Tuning a minibinder against RimI, one side chain at a time

The target was ribosomal protein S18 acetylase RimI from Weeksellaceae.

Target sequence: MLSIRDILCKDVLAQEIYQCYCRTFPPDERRDEGQFFSLFVNEKVEVLSIHHKDAIVGYLIIWHLQDFVFLEHFEIFSHFRGQGLGSEVLQLLKNEYRHIVLESEPDSLSKIAKKRIEFYQRNSFRIIDENYIQPPYSKDKNALPLFLLANFSDADKAVIKENIYTVVYNQDKKSLT

Starting binder sequence: SVEEEFERDLKTLAEIFAGLVRQNKGDEAKQADLIKIYLTKQKRRAKRMDPAIVRDFKEKGLIQ

Folding the sequences together gives this model.
């Protein structure tokens, strides 16, 4: 049975997850150490471990925004891929949080990026903005062209972007223009 | 048990945030923020738990 559990603080598990996170996500697509561990004292954030048959098989970082959950990072560790666990996790999330938004690399970028887009589309997500720019995580990092995806049909991308930019990426409202 | 696991997690959460509040002695605004964060995290855990257990724990003062 697949389950999801809160990681309560910067403990051994959280530190192991951070190491995996750094190996999986390029610097421009992730938080550095201080910024990552600040998530545990942020009221809008849950850092979640994914459990299957007494093994930790992955993790999620989610944000509780105004009218949706933003799935900032989602990884099933490579050893556990190919078993449908990613879809099961998304099903659990959809059962608890009706409206979910996420960012993904454009399908034209690579074979892996294309497979991730197809994975989300099979799980009821659709591309709502092909011109989306992920703001930089810090001033010394780059903004990235990504696709914005949502699992609900009446998604207002302008409102969604404003919420993500200001809350997740700490952007000034004036800088959104 | 599920109930014992829930109680253990709530106790751990309380201990973590009590420590953070003590580390910020003299900063009332930060202490208030930390308490708000603690209560939000407690509420999320309660939403995932059997309503009967949650009701019992509220009566016992283990959660808000």
């Amino acid at each position: 049975m697949l389950s999801i559990r809160d990681i309560l603080c910067k403990d051994v598990l959280a530190q192991e997850i951070y190491q995996c996170y750094c190996r999986t996500f390029p610097p421009d697509e992730r938080r550095d150490e201080g910024q990552f561990f600040s998530l545990f004292v942020n009221e809008k954030v849950e850092v979640l471990s994914i459990h299957h048959k007494d093994a930790i098989v992955g993790y999620l970082i989610i944000w509780h925004l105004q009218d949706f959950v933003f799935l900032e990072h989602f990884e099933i560790f490579s050893h556990f891929r190919g078993q449908g666990l990613g879809s099961e996790v998304l099903q659990l999330l959809k059962n608890e949080y009706r409206h979910i938004v996420l960012e993904s690399e454009p399908d034209s970028l690579s074979k892996i990026a294309k497979k991730r887009i197809e994975f989300y589309q099979r799980n009821s997500f659709r591309i709502i903005d092909e011109n989306y720019i992920q703001p930089p995580y810090s001033k010394d990092k780059n903004a990235l062209p990504l696709f914005l995806l949502a699992n609900f049909s009446d998604a207002d991308k302008a409102v969604i972007k404003e919420n993500i930019y200001t809350v997740v990426y700490n952007q000034d409202k004036k800088s959104l223009t | 048990s599920v109930e014992e696991e829930f109680e253990r997690d709530l106790k751990t959460l309380a201990e973590i945030f009590a420590g953070l509040v003590r580390q910020n002695k003299g900063d009332e605004a930060k202490q208030a923020d930390l308490i708000k964060i603690y209560l939000t995290k407690q509420k999320r855990r309660a939403k995932r738990m059997d309503p009967a257990i949650v009701r019992d724990f509220k009566e016992k003062g283990l959660i808000q």

Every structure and outcome described here is a computational prediction, and none was measured in the lab.

The first trial made the change p.Lys41Met in the binder's second helix, and it scored below the starting design. Lys41 had only grazed the target's Phe40, Asn42 and Val45. With methionine there, the binder could not be placed on the target with any confidence, so there were no reliable new contacts to compare. Methionine has much of lysine's length but lacks its charged, hydrogen-bonding tip, which may have mattered more than such light contact suggested. The starting design remained the baseline, the best design so far.

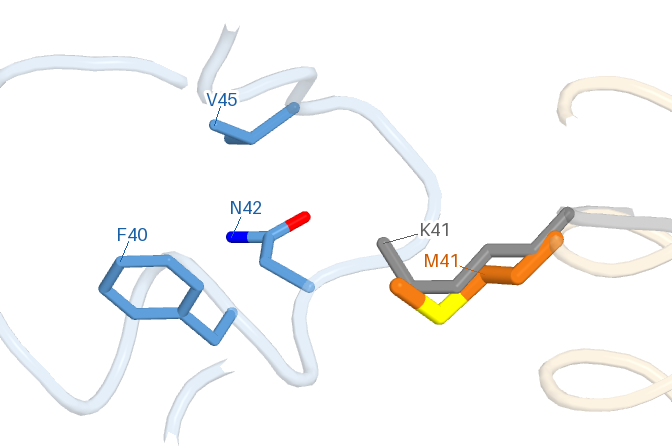
The p.Lys41Met change beside the target's Phe40, Asn42 and Val45, with the old side chain in gray, the new one in orange and target residues in blue. These views use one predicted model apiece and draw its polar contacts as dashes; only those that persist from model to model count as bonds in the text.

Trial 2 introduced p.Arg45Leu, one turn further along the same helix, and the predicted effect was strongly positive. Arg45 had rested against the target's Asp6 and Leu8 and formed a salt bridge with Asp6. Leucine gave up the salt bridge but still touched both residues. Nearby, the binder's Thr40 gained a hydrogen bond to the target's Glu43, and the binder's Lys41 now hydrogen bonded to the backbone of the target's Asn42 and Val45. A plausible reading is that a compact, nonpolar side chain let the helix settle into a position where its neighbors could bond better, which was worth more than an ion pair. This design became the baseline.

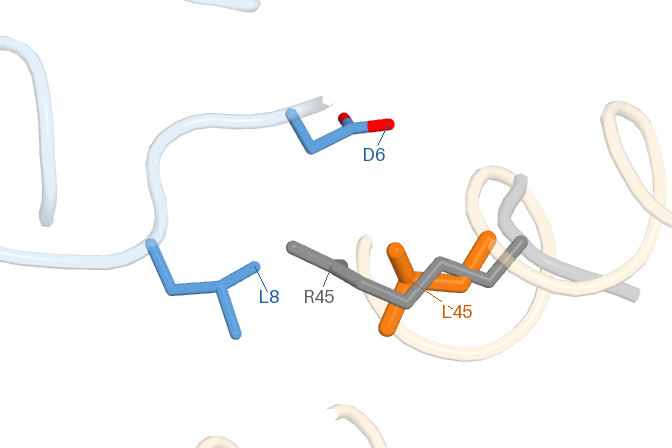
Binder position 45 in p.Arg45Leu, shown with the target's Asp6 and Leu8.

Next came p.Arg44Met, which scored far below the new baseline. The binder's Arg44 had hydrogen bonded to the target's His64 and to the backbone of Glu43, while lying against Glu46 and His64. Methionine touched the target's Lys44 and Glu46, but made neither hydrogen bond and no longer reached His64. The rest of the interface shifted too. The binder's Phe17 and Leu20 met the target's Val41, while its Ile16 lost the target's Leu8 and its Lys36 lost Glu43. The added nonpolar contact apparently could not make up for arginine's hydrogen-bonding head, and Arg44 stayed.

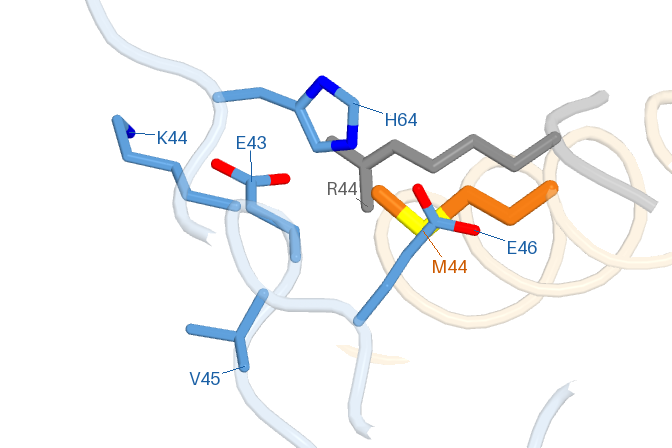
The p.Arg44Met change among the target's Glu43, Lys44, Val45, Glu46 and His64.

In trial 4, p.Gln42Ala had a negative predicted effect. Neither glutamine nor alanine at this second-helix position kept up any contact with the target, so the differences were indirect. The binder's Lys36 came away from the target's Glu43, its Lys41 lost a hydrogen bond to the backbone of the target's Phe40, and its Phe17 picked up the target's Val41. Gln42 may have helped to position the helix, though the contacts did not show how. The change was dropped.

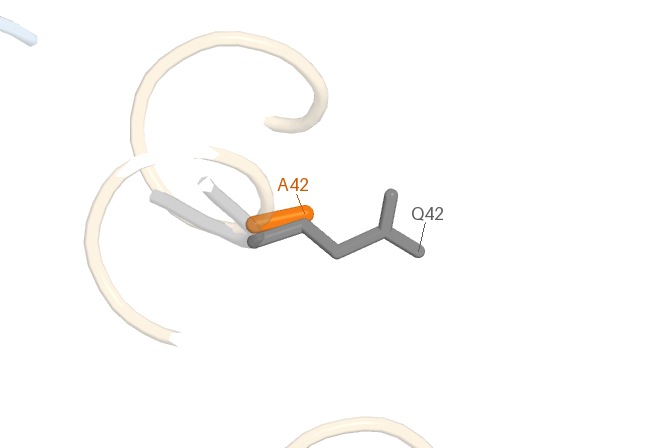
A close view of p.Gln42Ala, with no target residue near enough to draw.

With p.Asp33Glu, trial 5 scored about level with the baseline. The change lengthened an acidic side chain early in the second helix, and neither version had a lasting contact with the target. The salt bridge between the binder's Lys36 and the target's Glu43 disappeared at no evident cost, suggesting that this pair contributed little. Asp33 was retained.

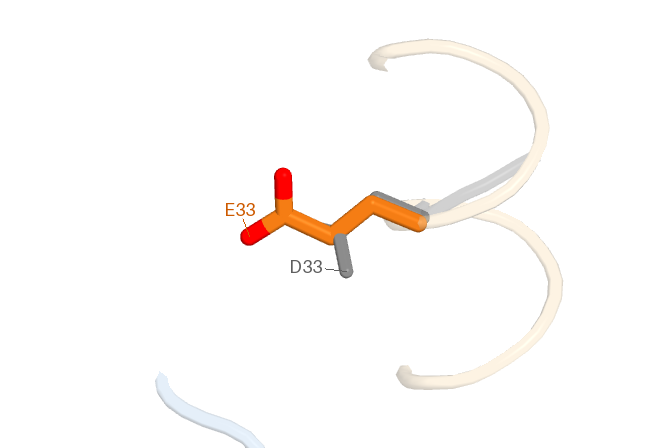
Binder position 33 in p.Asp33Glu, with no target residue in drawing range.

Trial 6 reversed a charge with p.Glu28Lys, and the predicted effect was neutral. Near the start of the second helix, neither side chain engaged the target, which probably explains why the sign of the charge made no difference. The baseline was unchanged.

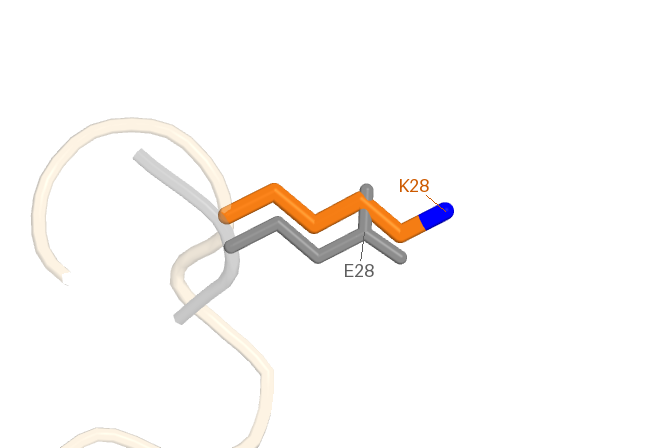
The p.Glu28Lys change, too far from the target for any of its residues to appear.

The seventh trial, p.Val2Leu, scored neither clearly above nor clearly below the baseline. Leucine generally suits a helix better than the beta-branched valine, but this position lay at the very start of the first helix, and neither residue made steady contact with the target. Val2 was kept.

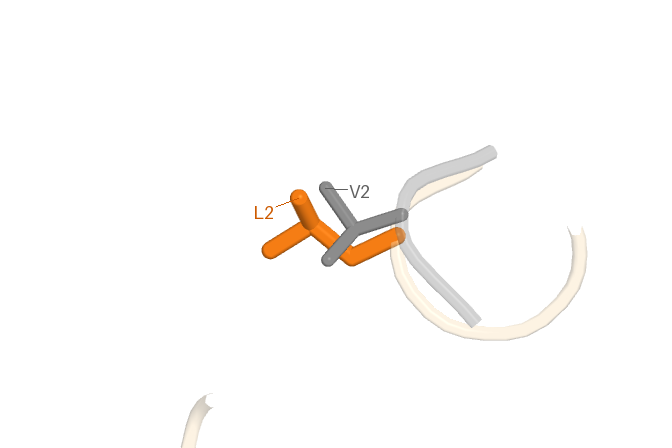
A close view of p.Val2Leu, with no target residue nearby to show.

Trial 8 brought in p.Pro51Arg, and the predicted effect was positive. Pro51, in the later part of the second helix, had made no regular contact with the target. Arginine reached the target's Glu96, lying against it and forming a salt bridge. Elsewhere, the binder's Leu13 gained contact with the target's Leu8 as its Leu45 lost that contact, and its Lys41 gave up the hydrogen bond to the backbone of the target's Phe40.

Two explanations were possible. A long, positive side chain complements a glutamate, and replacing proline also restores a backbone NH group that can help a helix form regularly. This trial could not separate them. The design carrying both Leu45 and Arg51 became the baseline.

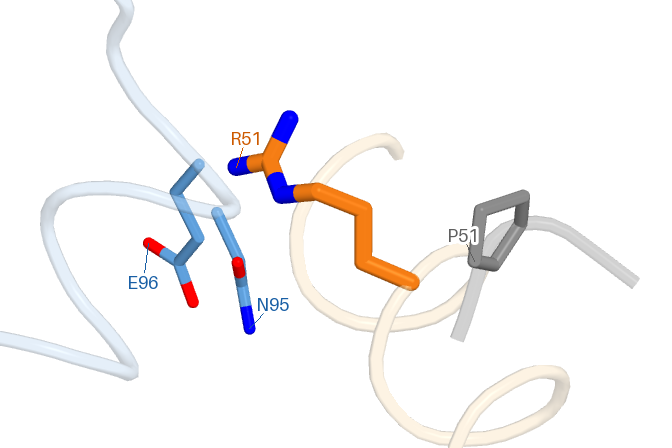
The p.Pro51Arg change near the target's Asn95 and Glu96, with the old binder laid onto the new pose.

For p.Gly19Ala in trial 9, the predicted effect was negligible. Alanine usually stabilizes a helix relative to glycine, but neither residue at this first-helix position held a contact with the target, and any benefit to the fold did not show in the outcome. The change was not carried forward.

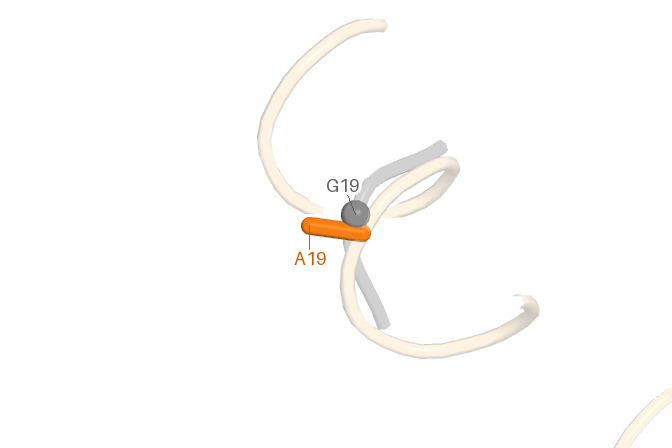
Binder position 19 in p.Gly19Ala, with no target residue close enough to include.

Trial 10 applied p.Glu28Lys to the baseline that now contained Arg51, and it scored about the same as that baseline. As before, neither glutamate nor lysine had a stable partner on the target. Glu28 stayed in place.

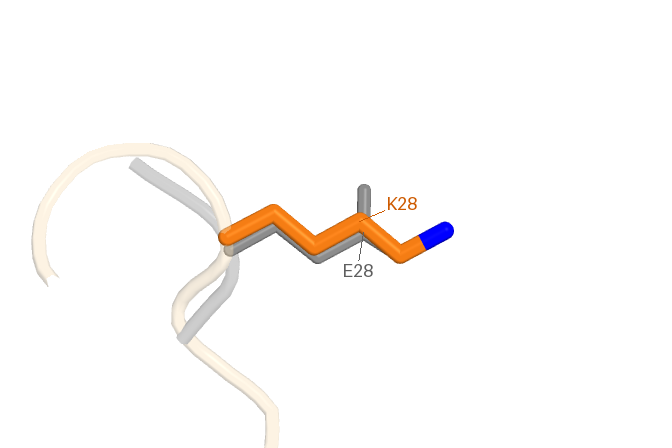
The p.Glu28Lys change in trial 10, with no target residue within drawing distance.

Trial 11 tested p.Arg44Asp, which scored below the baseline. Arginine's hydrogen bonds to the target's His64 and Glu43 backbone were gone, as was its packing against the target's Lys44 and His64. The short aspartate touched only Glu46, putting two negative charges close together. The binder's Thr40 also lost its hydrogen bond to Glu43 and its Leu13 left the target's Leu8, although its Arg51 gained a hydrogen bond to the backbone of Glu96.

Charge repulsion could not be the whole story at this position, since uncharged methionine had produced a large drop against an earlier baseline. Both replacements removed the same hydrogen bonds, making that loss the likelier shared cause. Arg44 was kept again.

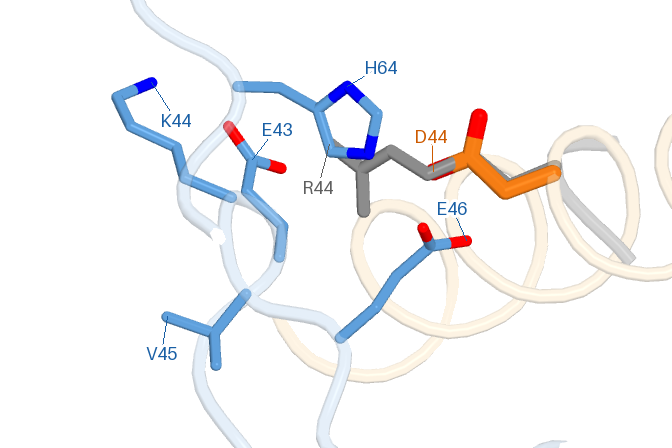
Binder position 44 in p.Arg44Asp, with the target's Glu43, Lys44, Val45, Glu46 and His64.

The change in trial 12 was p.Leu39Lys, and it had no appreciable predicted effect. Although position 39 of the binder sat beside Thr40 in the second helix, neither leucine nor lysine there made sustained contact with the target. Consecutive residues in a helix point about 100 degrees apart, so even the neighbor of an interface residue can tolerate very different chemistry. The baseline stood.

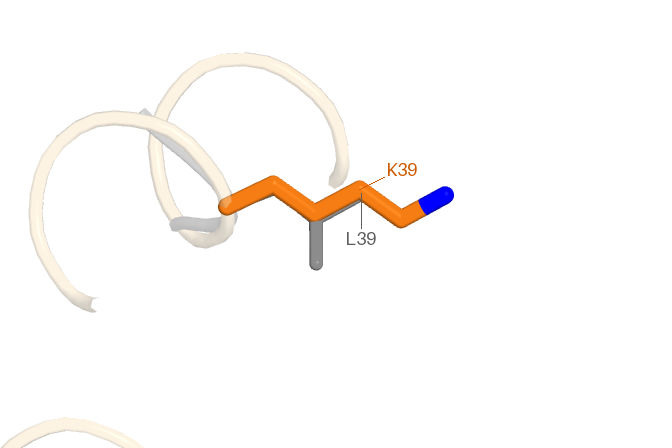
A close view of p.Leu39Lys, with no target residue near enough to appear.

Trial 13, p.Glu59Tyr, scored on a par with the baseline. Glutamate at the far end of the binder's second helix had touched the target's Met1, and tyrosine did the same. An aromatic ring can pair well with methionine, but here it found no additional partner and brought no evident advantage. Glu59 remained.

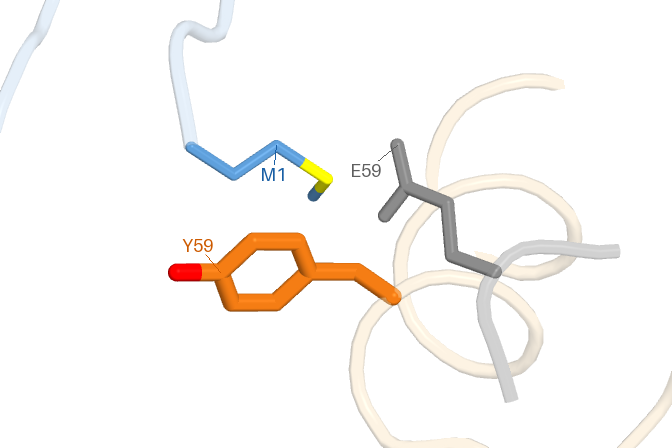
The p.Glu59Tyr change next to the target's Met1.

In trial 14, the predicted effect of p.Lys41Leu was strongly negative. In the baseline, the binder's Lys41 hydrogen bonded to the backbone of the target's Asn42 and Val45, where a loop leads into a strand. Leucine's side chain cannot make such bonds, and the variant had no dependable placement on the target. Methionine had left the placement similarly uncertain in the first trial. Together, these results suggested that the site called for a long side chain with an end able to donate hydrogen bonds to backbone carbonyls. Lys41 was retained.

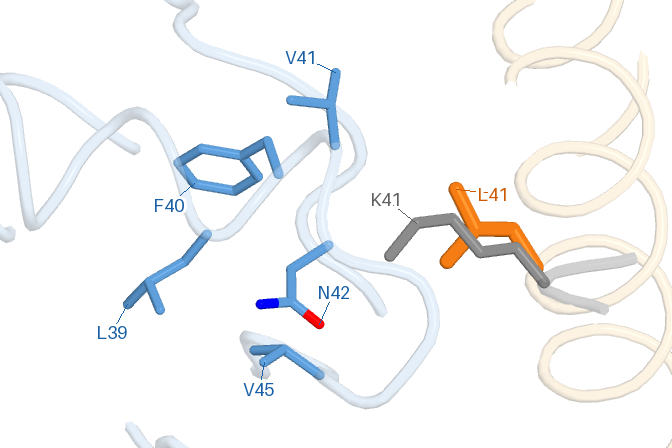
The p.Lys41Leu variant laid onto the earlier design's pose, with the target's Leu39, Phe40, Val41, Asn42 and Val45.

Trial 15 made the change p.Leu45Lys and scored below the baseline. Like leucine, lysine lay against the target's Asp6, and it added a salt bridge to that residue. However, the binder's Thr40 lost its hydrogen bond to the target's Glu43, and its Leu13 lost contact with the target's Leu8. Both arginine and lysine had now paired with Asp6 and fared worse than leucine. The fit of the surrounding interface seemed to matter more than matching this one charge, and Leu45 stayed.

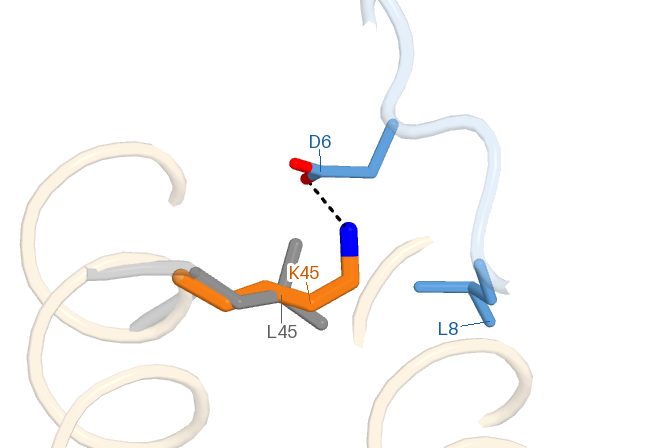
Binder position 45 in p.Leu45Lys, beside the target's Asp6 and Leu8.

With p.Glu5Gln in trial 16, the predicted effect was essentially neutral. Glu5, in the binder's first helix, had formed a salt bridge with the target's Arg5. Glutamine, similar in shape but uncharged, simply rested against that arginine. The binder's Asp9 also paired with Arg5 in the baseline, which may have made the charge on Glu5 dispensable. The change was not adopted.

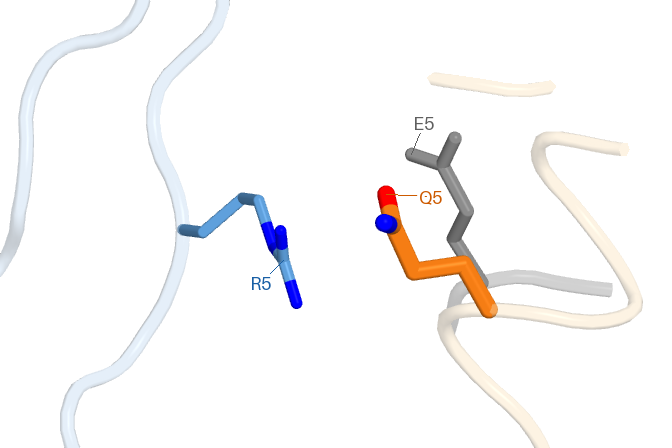
The p.Glu5Gln change with the target's Arg5.

Trial 17 swapped one basic residue for another with p.Arg51Lys, and it scored roughly even with the baseline. Lysine kept the packing against the target's Glu96 but did not form arginine's salt bridge. That bridge was therefore unlikely to be the sole reason for the gain in trial 8. Removing proline, reaching Glu96 or placing a positive charge nearby could each have contributed, since both residues did all three. Arg51 remained in the baseline.

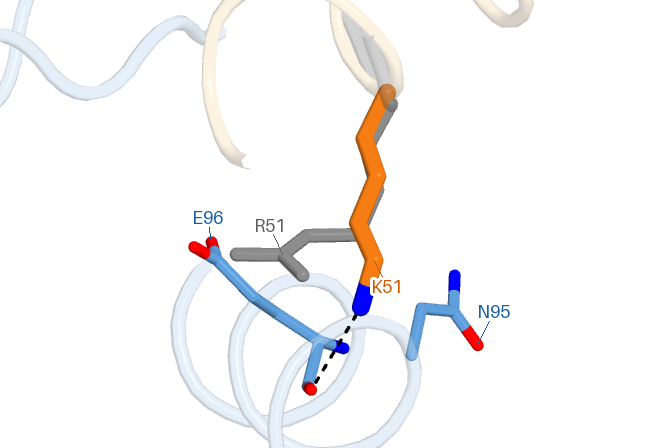
Binder position 51 in p.Arg51Lys, with the target's Asn95 and Glu96.

Trial 18 introduced p.Leu45Asp, which scored far below the baseline. Aspartate still touched the target's Asp6, but it placed a negative charge close to both Asp6 and Glu46. The binder's Thr40 lost its hydrogen bond to the target's Glu43, and its Lys41 lost the one to the Asn42 backbone. The binder's Ile16 traded the target's Cys9 for Lys10, and its Arg48 gained contact with the target's Ile4. Repulsion probably disturbed the seating of the helix, which would explain why an acid cost more here than lysine had. Leu45 was kept.

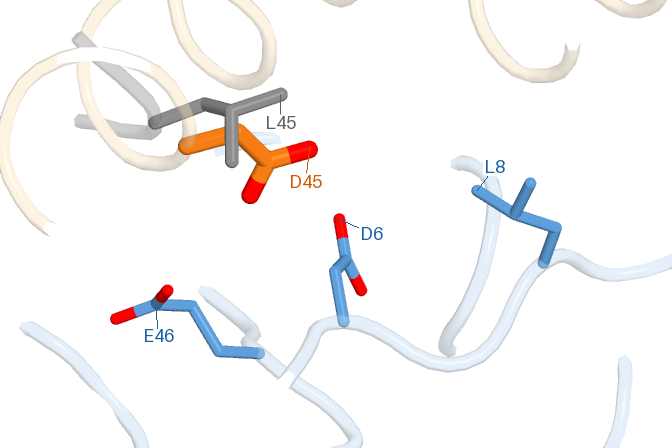
The p.Leu45Asp change near the target's Asp6, Leu8 and Glu46.

The best design overall was the one from trial 8, carrying p.Arg45Leu/p.Pro51Arg. It scored far above the starting design, and its interface was predicted with confidence.

Final binder sequence: SVEEEFERDLKTLAEIFAGLVRQNKGDEAKQADLIKIYLTKQKRLAKRMDRAIVRDFKEKGLIQ

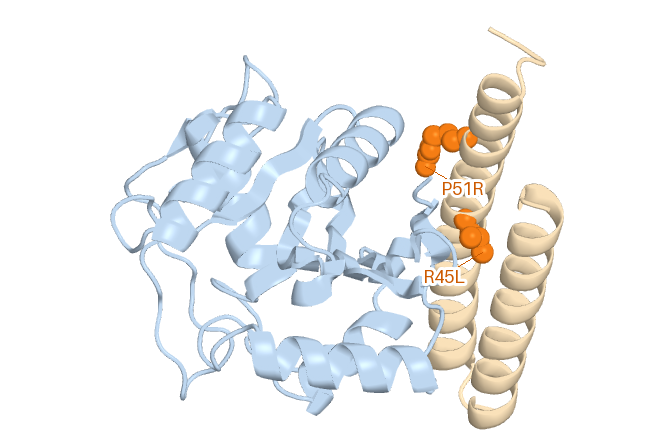
The whole final complex, with the target in pale blue, the binder in pale orange and the side chains that differ from the start as orange spheres.

Against this target, the predictions favored an interface centered on positions 41, 44 and 45 of the binder's second helix. Position 41 did best with lysine, which could hydrogen bond to the backbone of the target's Asn42 and Val45. Position 44 did best with arginine, which reached the target's His64 and Glu43 backbone. Position 45 preferred nonpolar leucine to every charged residue tried, even those that paired with the target's Asp6. At position 51, arginine improved on proline, and lysine served about as well beside the target's Glu96.

Other modelled contacts supported this core, although their individual importance was not tested. The binder's Arg48 formed salt bridges with the target's Asp6, Glu46 and Glu96 and a hydrogen bond with Tyr97. The binder's Lys36, Ile37 and Thr40 gathered around the target's Glu43, while Thr12, Leu13 and Ile16 from the first helix covered the target's Leu8.

The predictions argued against nonpolar replacements at binder positions 41 and 44, against acids at 44 and 45 near the target's Asp6 and Glu46, and against trimming Gln42 to alanine. The changes tried at the binder's edges and at other positions without target contact made little difference. What this target appeared to want was long hydrogen-bond donors at 41 and 44, a compact nonpolar side chain at 45, and a basic residue in place of proline at 51.